# Fitting a nanobody to a DUF6271 family protein

This site on a DUF6271 family protein from Vibrio lentus poses a mixed chemical problem. Nonpolar side chains lie among charged ones, beside a strand with exposed backbone. A binder must cover the greasy surface while finding partners for the polar groups it buries.

Target: MRNVCLSLPTNRECKEAIKLLAYEAEYANRKFDINIKLLILDTSPKLVAQDNQSVLQSLKNDLSIEIIYLNEKEQDKLISDIIKNSGVEKPEKATYLMSPKGVSYGACTNRAFLISSAMGCDILLRAGFHFE

Starting nanobody: QVQLVESGGGLVQAGGSLRLSCAASGRTFSFYSMGWFRQAPGKERDIVAAISGIIGDIYYADSVKGRFTISRDNAKNTVYLQMNSLKPEDTAVYYCNADTLFSTFNGFGGSWGQGTQVTVSS

Here is the predicted structure of the unmutated complex.
Amino acid sequence: MRNVCLSLPTNRECKEAIKLLAYEAEYANRKFDINIKLLILDTSPKLVAQDNQSVLQSLKNDLSIEIIYLNEKEQDKLISDIIKNSGVEKPEKATYLMSPKGVSYGACTNRAFLISSAMGCDILLRAGFHFE
Amino acid sequence: QVQLVESGGGLVQAGGSLRLSCAASGRTFSFYSMGWFRQAPGKERDIVAAISGIIGDIYYADSVKGRFTISRDNAKNTVYLQMNSLKPEDTAVYYCNADTLFSTFNGFGGSWGQGTQVTVSS
Repeated sequence: MRNVCLSLPTNRECKEAIKLLAYEAEYANRKFDINIKLLILDTSPKLVAQDNQSVLQSLKNDLSIEIIYLNEKEQDKLISDIIKNSGVEKPEKATYLMSPKGVSYGACTNRAFLISSAMGCDILLRAGFHFE
Repeated sequence: QVQLVESGGGLVQAGGSLRLSCAASGRTFSFYSMGWFRQAPGKERDIVAAISGIIGDIYYADSVKGRFTISRDNAKNTVYLQMNSLKPEDTAVYYCNADTLFSTFNGFGGSWGQGTQVTVSS
């Protein structure tokens, strides 16, 4: 059975999107017997990130899927540890390139790929939400 | 969800030591914040100690500081609670908890183990 990681990178308030994605992943998991993990990569400011995370706390007892939420500090630490353990020649420079200051769409995609691989996921799906 | 199995409980005289273990399943163990809780008869379940997954921050309840040590071994998917200088008031069922949403020590939900009894005689 394949392990599917469904990722949502965000840098802003997105409680409704998180809720919808979580229920869609739960539905797919039950109806199609797919092992889905939800990965939320949040680089929002601290209070916004806490608010986003609060939706998952309210949902976790209703859902059977594994949900992993990482704030920016956790992402930075995890990426740094992965790079330092990789044996790359210039780990500080690699860490900086993978963890640029502020929000970068490209860096968020690279983080999702690296973290999902560390989770043991075979397939990475990235959620596409349009906020207007 | 992660499955948790506690072990290491038992009967010990006051002043003695025990080491609790909590073995976890799954490849995402390193992302989980892990905590030890205890519940004495007729009382609510109280936090004893916790260690965050990614950051590695550690918390101890005031009643156990200096006597208990929490640690984790991500290679073995195991969290430990070393309990020294045990007192009769430490008697309780000890529970392991894992939560990927616990990025601070604000509270726990998620997965619980079955519990292991610790009894400290005077």

Numbering is sequential along each chain, without an antibody scheme. All structures and binding effects below were computed, not measured in a laboratory. Swaps name binder residues, and each variant was built on and compared with the current lead, initially the starting nanobody.

## 1. T28->N, D99->S

T28 in CDR1 hydrogen-bonded to target E66 and lay against I68 and M119, while D99 in CDR3 formed a salt bridge with target K60. Swapping both was predicted to be deleterious. No reliable pose emerged. Losing threonine's methyl or aspartate's charge could have been responsible.

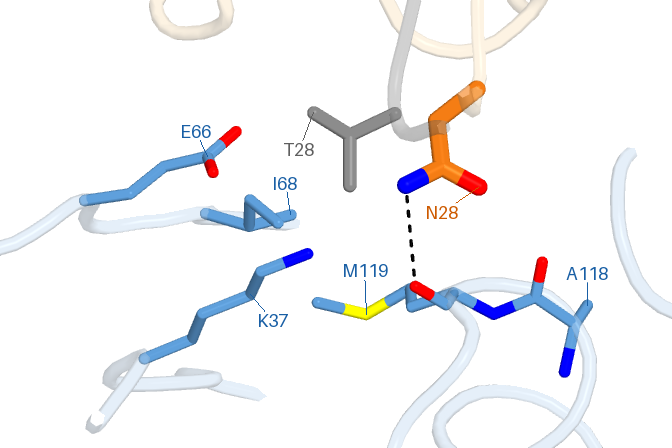
T28->N near target E66, I68 and M119, with the old side chain gray, the new one orange and target residues blue. The close-ups each come from a single predicted structure, whose polar contacts are dashed; only those that persist from model to model count as bonds in the text.

## 2. T100->S

T100 in CDR3 hydrogen-bonded to the backbone of target I67 and rested against I68. Serine was predicted to be strongly beneficial, and this variant became the current lead. It kept both contacts and added a backbone-to-backbone hydrogen bond with target Y69. Removing the methyl probably let the loop settle closer to the strand. Binder F31 also reached target A118, F102 reached Q53, and S103 bonded to E74, although the D99 salt bridge disappeared.

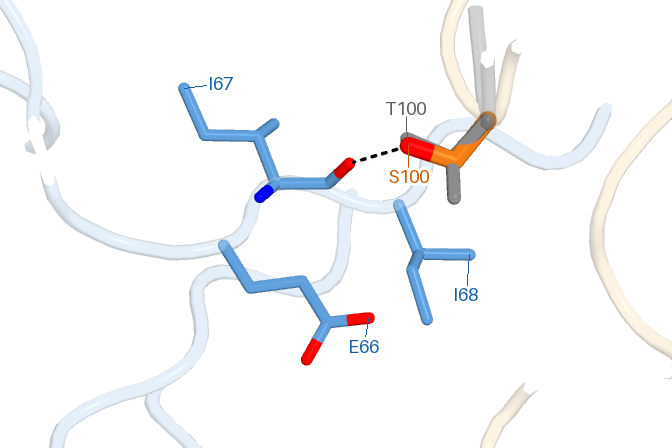
T100->S beside target E66, I67 and I68.

## 3. Y32->P

Y32 in CDR1 hydrogen-bonded to target E66. The prediction for proline was strongly deleterious, with no dependable placement of the nanobody. Proline cannot donate that bond and may also have distorted the loop.

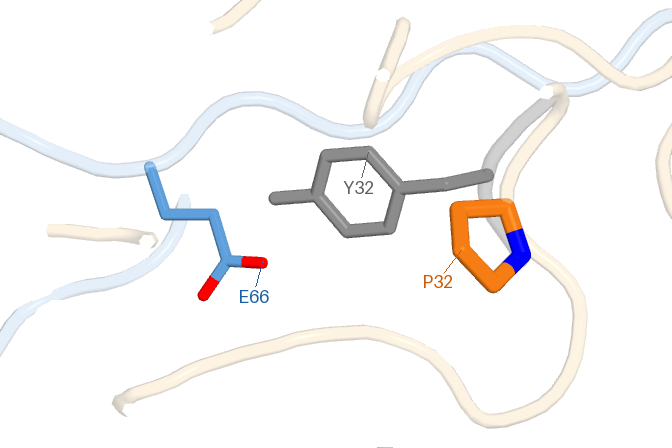
Y32->P near target E66, overlaid on the earlier design's pose.

## 4. G109->Q

G109 in CDR3 only grazed target K60. Glutamine was predicted to be strongly deleterious and left the pose uncertain. So faint a contact does not explain this, though the loop, as it then stood, may have needed glycine's flexibility.

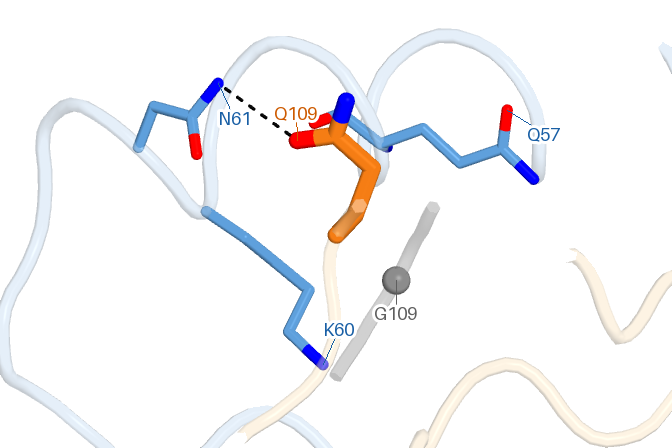
G109->Q near target Q57, K60 and N61.

## 5. S30->R, L101->V

S30 in CDR1 had no stable contact. L101 in CDR3 sat against target L56 and I67, its backbone bonding to Q53. The pair was predicted to be beneficial and was carried forward.

V101 kept those contacts and added target K60 and Y69, while R30 brushed L78, D81 and I82. The D99 salt bridge returned, but binder I54 left target L70 and binder S103 lost its bond to E74. Compact valine may have fitted better between helix and strand, although neither swap was tested alone.

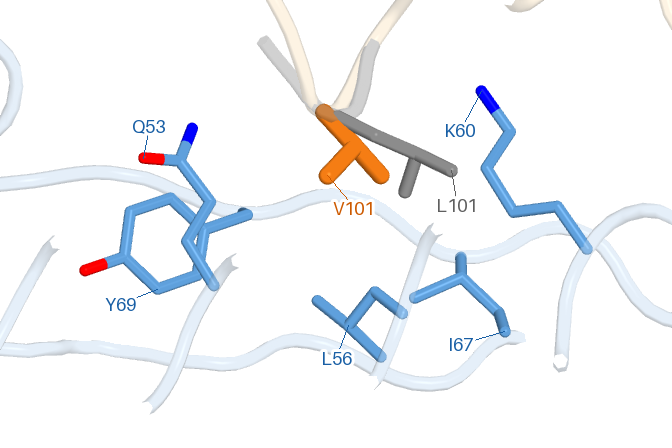
L101->V among target Q53, L56, K60, I67 and Y69.

## 6. R30->G, S100->P, F102->W, F108->R

R30 lightly touched the target and S100 bonded to its strand. In CDR3, F102 lay against target Q53 and Q57, and F108 skimmed Q57. Together the swaps were predicted to be strongly deleterious, yielding no trustworthy pose. Proline is one suspect, since it lacks both serine's hydroxyl and a backbone NH.

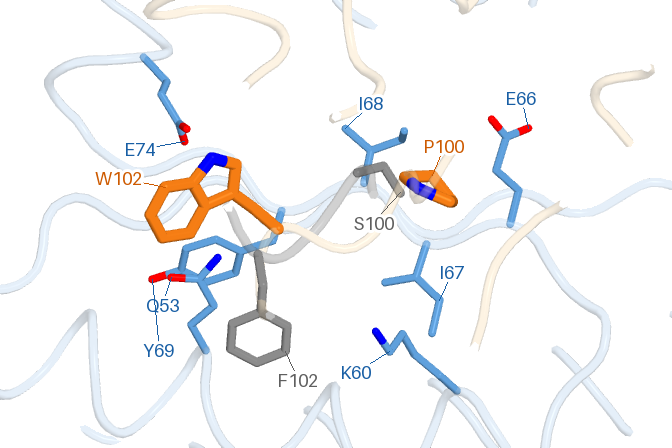
S100->P and F102->W near target Q53, I67, I68 and Y69.

## 7. F31->I, D99->P, S100->L, F102->W

F31 in CDR1 covered the nonpolar patch of target I68, L70, L78, I115, A118 and M119. D99 paired with target K60, S100 held the strand, and F102 met Q53 and Q57. This set had a strongly deleterious predicted effect, and the complex could not be modelled convincingly. Several anchors changed at once, so blame cannot be assigned.

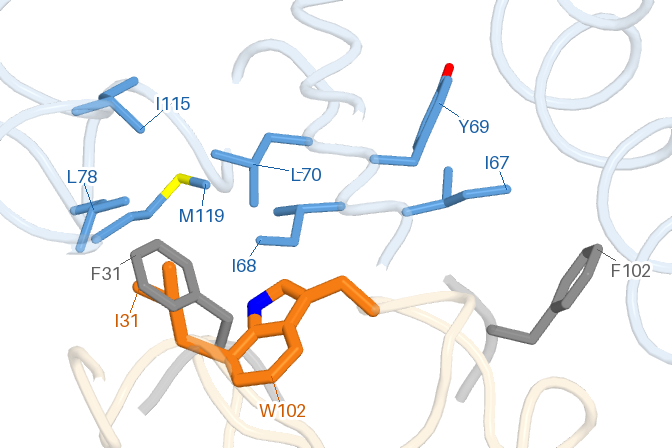
F31->I and F102->W with target I68, L70, L78, I115 and M119.

## 8. F102->G, S103->T, G107->D, G109->Q

Of these CDR3 residues, only F102 made steady contact, with target Q53 and Q57. The combination was predicted to be beneficial and became the current lead.

G102 and T103 touched the target only faintly. D107 formed a backbone hydrogen bond to target Q57, and Q109 leaned on Q57 while making a backbone hydrogen bond to K60. G109->Q alone had been deleterious in variant 4, so its predicted effect apparently depended on context. Perhaps removing the ring at 102 let the loop rearrange along the target helix.

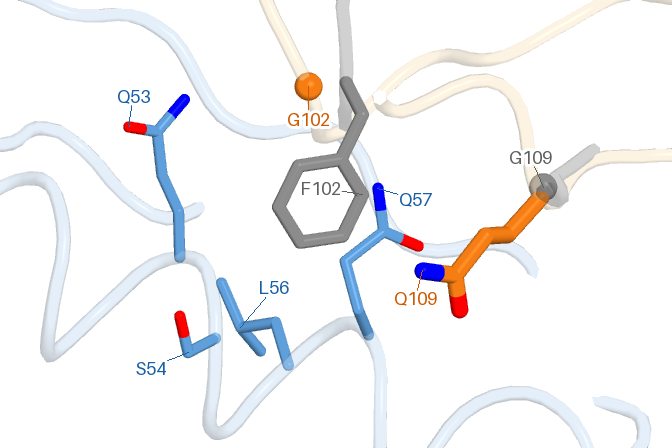
F102->G and G109->Q near target Q53, S54, L56 and Q57.

## 9. F31->L, V101->Q

F31 filled the nonpolar patch, and V101 nestled among target Q53, L56, Q57, K60 and Y69. Replacing both was predicted to be strongly deleterious, and no credible pose was found. Leucine offers less surface than phenylalanine, and glutamine brings an amide into a partly greasy niche. Either could have mattered.

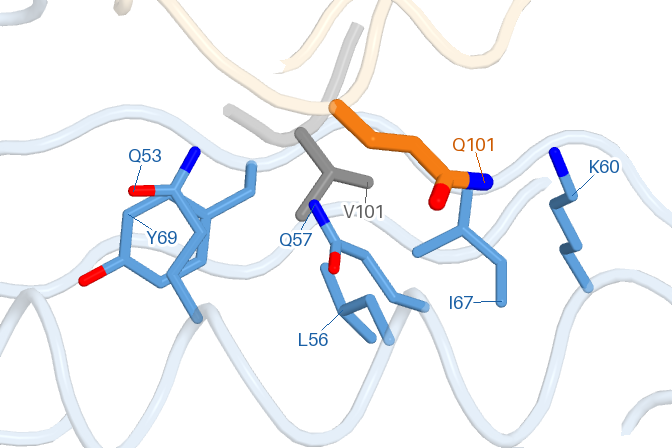
V101->Q among target Q53, L56, Q57, K60, I67 and Y69.

## 10. V101->I, T103->S

V101 occupied its niche, while T103 brushed target Q53, N71 and E74. These swaps were predicted to be neutral, and the lead stayed. I101 kept the backbone bond to target Q53 and traded Y69 for I67, while S103 merely grazed Q57. The niche seemed to accept either beta-branched hydrophobe.

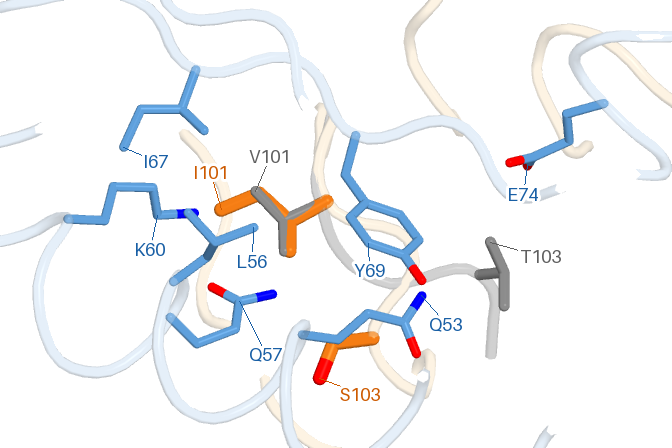
V101->I and T103->S near target Q53, L56, Q57, I67 and Y69.

## 11. V101->I, G110->D

V101 lay between the target's helix and strand, and G110 in CDR3 skimmed target K60. Here the prediction was deleterious. D110 gained a salt bridge with K60 and T103 bonded to target Q57, but I101 lacked valine's contacts with K60 and Y69, and Q109 stopped resting on Q57. Since isoleucine was tolerated in variant 10, aspartate is the likelier cause, perhaps by altering the loop's shape.

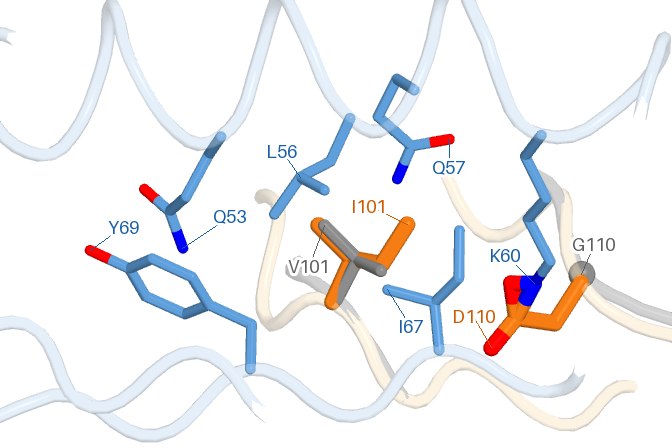
V101->I and G110->D near target L56, Q57 and K60.

## 12. R30->D, Y32->M, G102->D, D107->S

R30 and G102 made only glancing contacts, Y32 bonded to target E66, and D107 bonded through its backbone to target Q57. The four swaps were predicted to be strongly deleterious.

D30 and M32 made no lasting contact, and D102 and S107 only faint ones. Although T103 reached target E74, T28 lost M119 and F31 lost I68 and L70. CDR1 seemingly loosened, perhaps through losing the tyrosine or placing an acid near target D81.

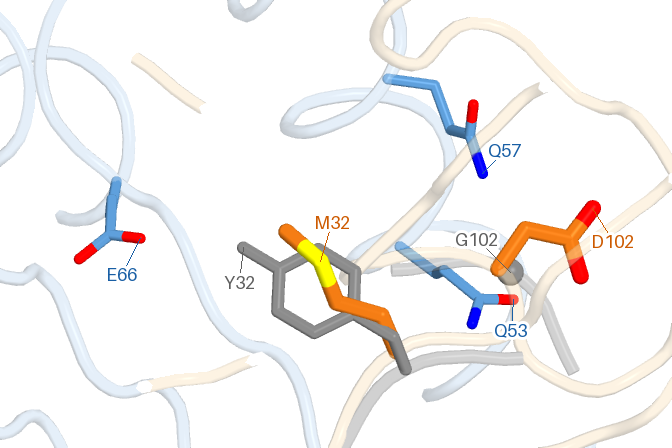
G102->D and Y32->M with target Q53, Q57 and E66.

## 13. Y32->F, D99->E

Y32 hydrogen-bonded to target E66, while D99 engaged target Q57 and K60. Though chemically conservative, the pair was predicted to be strongly deleterious.

F32 still touched E66 but had no hydroxyl to bond with it. E99 kept the salt bridge and lost the Q57 bond. Q109 gained packing against target K60, but S100 lost its I68 contact and Y69 bond, and V101 its Q53 bond. The longer acid may have displaced CDR3, though the missing hydroxyl could also account for the outcome.

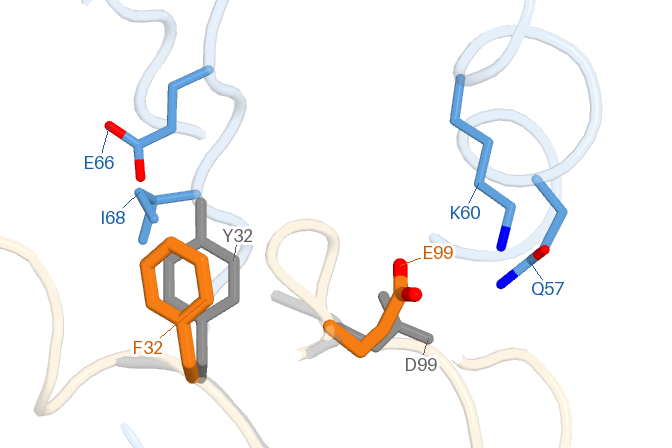
D99->E and Y32->F with target Q57, K60, E66 and I68.

## 14. V101->A, T103->I

V101 packed against both helix and strand, whereas T103 scarcely met the target. The predicted effect was strongly deleterious. A101 retained its backbone bond to target Q53 but packed only against L56. I103 reached target Q53 and S54, while Q109 slipped off Q57. Alanine probably underfilled the niche, although its effect was not isolated.

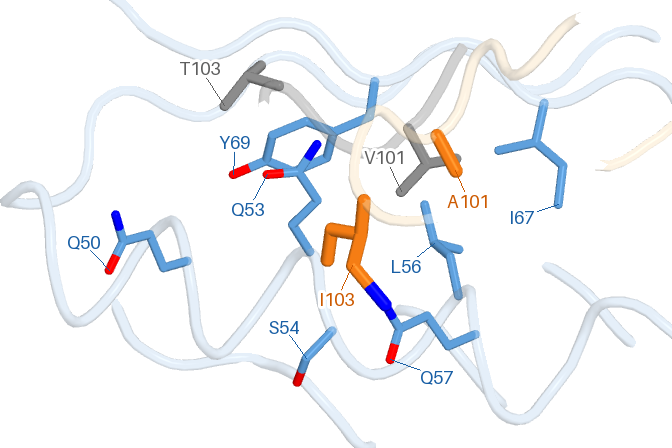
V101->A and T103->I near target Q53, S54, L56 and Q57.

## 15. G110->S

G110 had just a glancing contact with target K60. Serine alone was predicted to be strongly deleterious. It made no steady contact itself, yet D107 took over the K60 salt bridge from D99, F108 reached target L56, and both T28 and S100 lost target I68. This rearrangement suggests, as in variant 11, that glycine permitted a loop shape that larger residues disturbed.

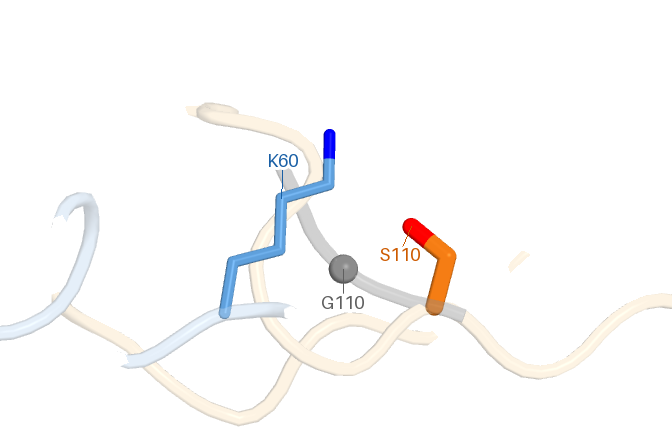
G110->S near target K60.

## What the target wants from a binder

Variant 8 was the overall best, with a confidently modelled interface and much better predicted binding than the start. It carried S30->R, T100->S, L101->V, F102->G, S103->T, G107->D and G109->Q.

Final nanobody: QVQLVESGGGLVQAGGSLRLSCAASGRTFRFYSMGWFRQAPGKERDIVAAISGIIGDIYYADSVKGRFTISRDNAKNTVYLQMNSLKPEDTAVYYCNADSVGTTFNDFQGSWGQGTQVTVSS

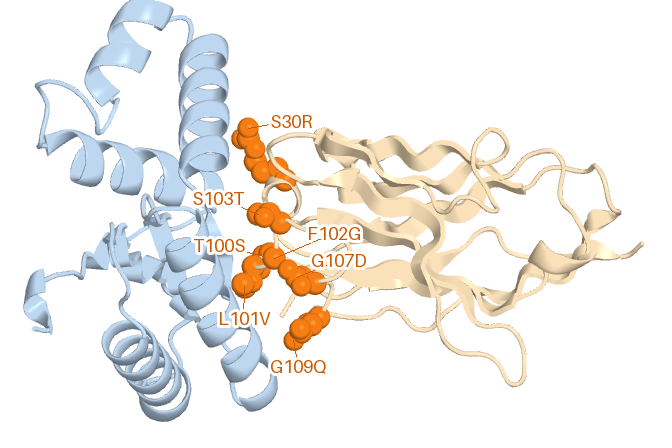
The final complex, with the target pale blue, the binder pale orange and side chains differing from the start as orange spheres.

In CDR1, the predictions favor aromatic F31 on the nonpolar patch around target I68, L70, L78 and M119, with T28 and Y32 offering hydroxyls to target E66. In CDR2, I54 and I55 rested against the target helix bearing E74 and K77, but were never varied.

In CDR3, they favor a short acid at 99 facing target K60, serine at 100 against the strand, and valine or isoleucine at 101 beside target L56. D107 and Q109 added backbone bonds to the target helix, as part of a group of swaps that included G102.

The predictions argue against replacing Y32 or G110, putting proline at the anchoring positions, or using a tiny or polar residue at 101, though much of this evidence came from combined swaps. They also discourage adding a salt bridge at the cost of existing packing and backbone bonds.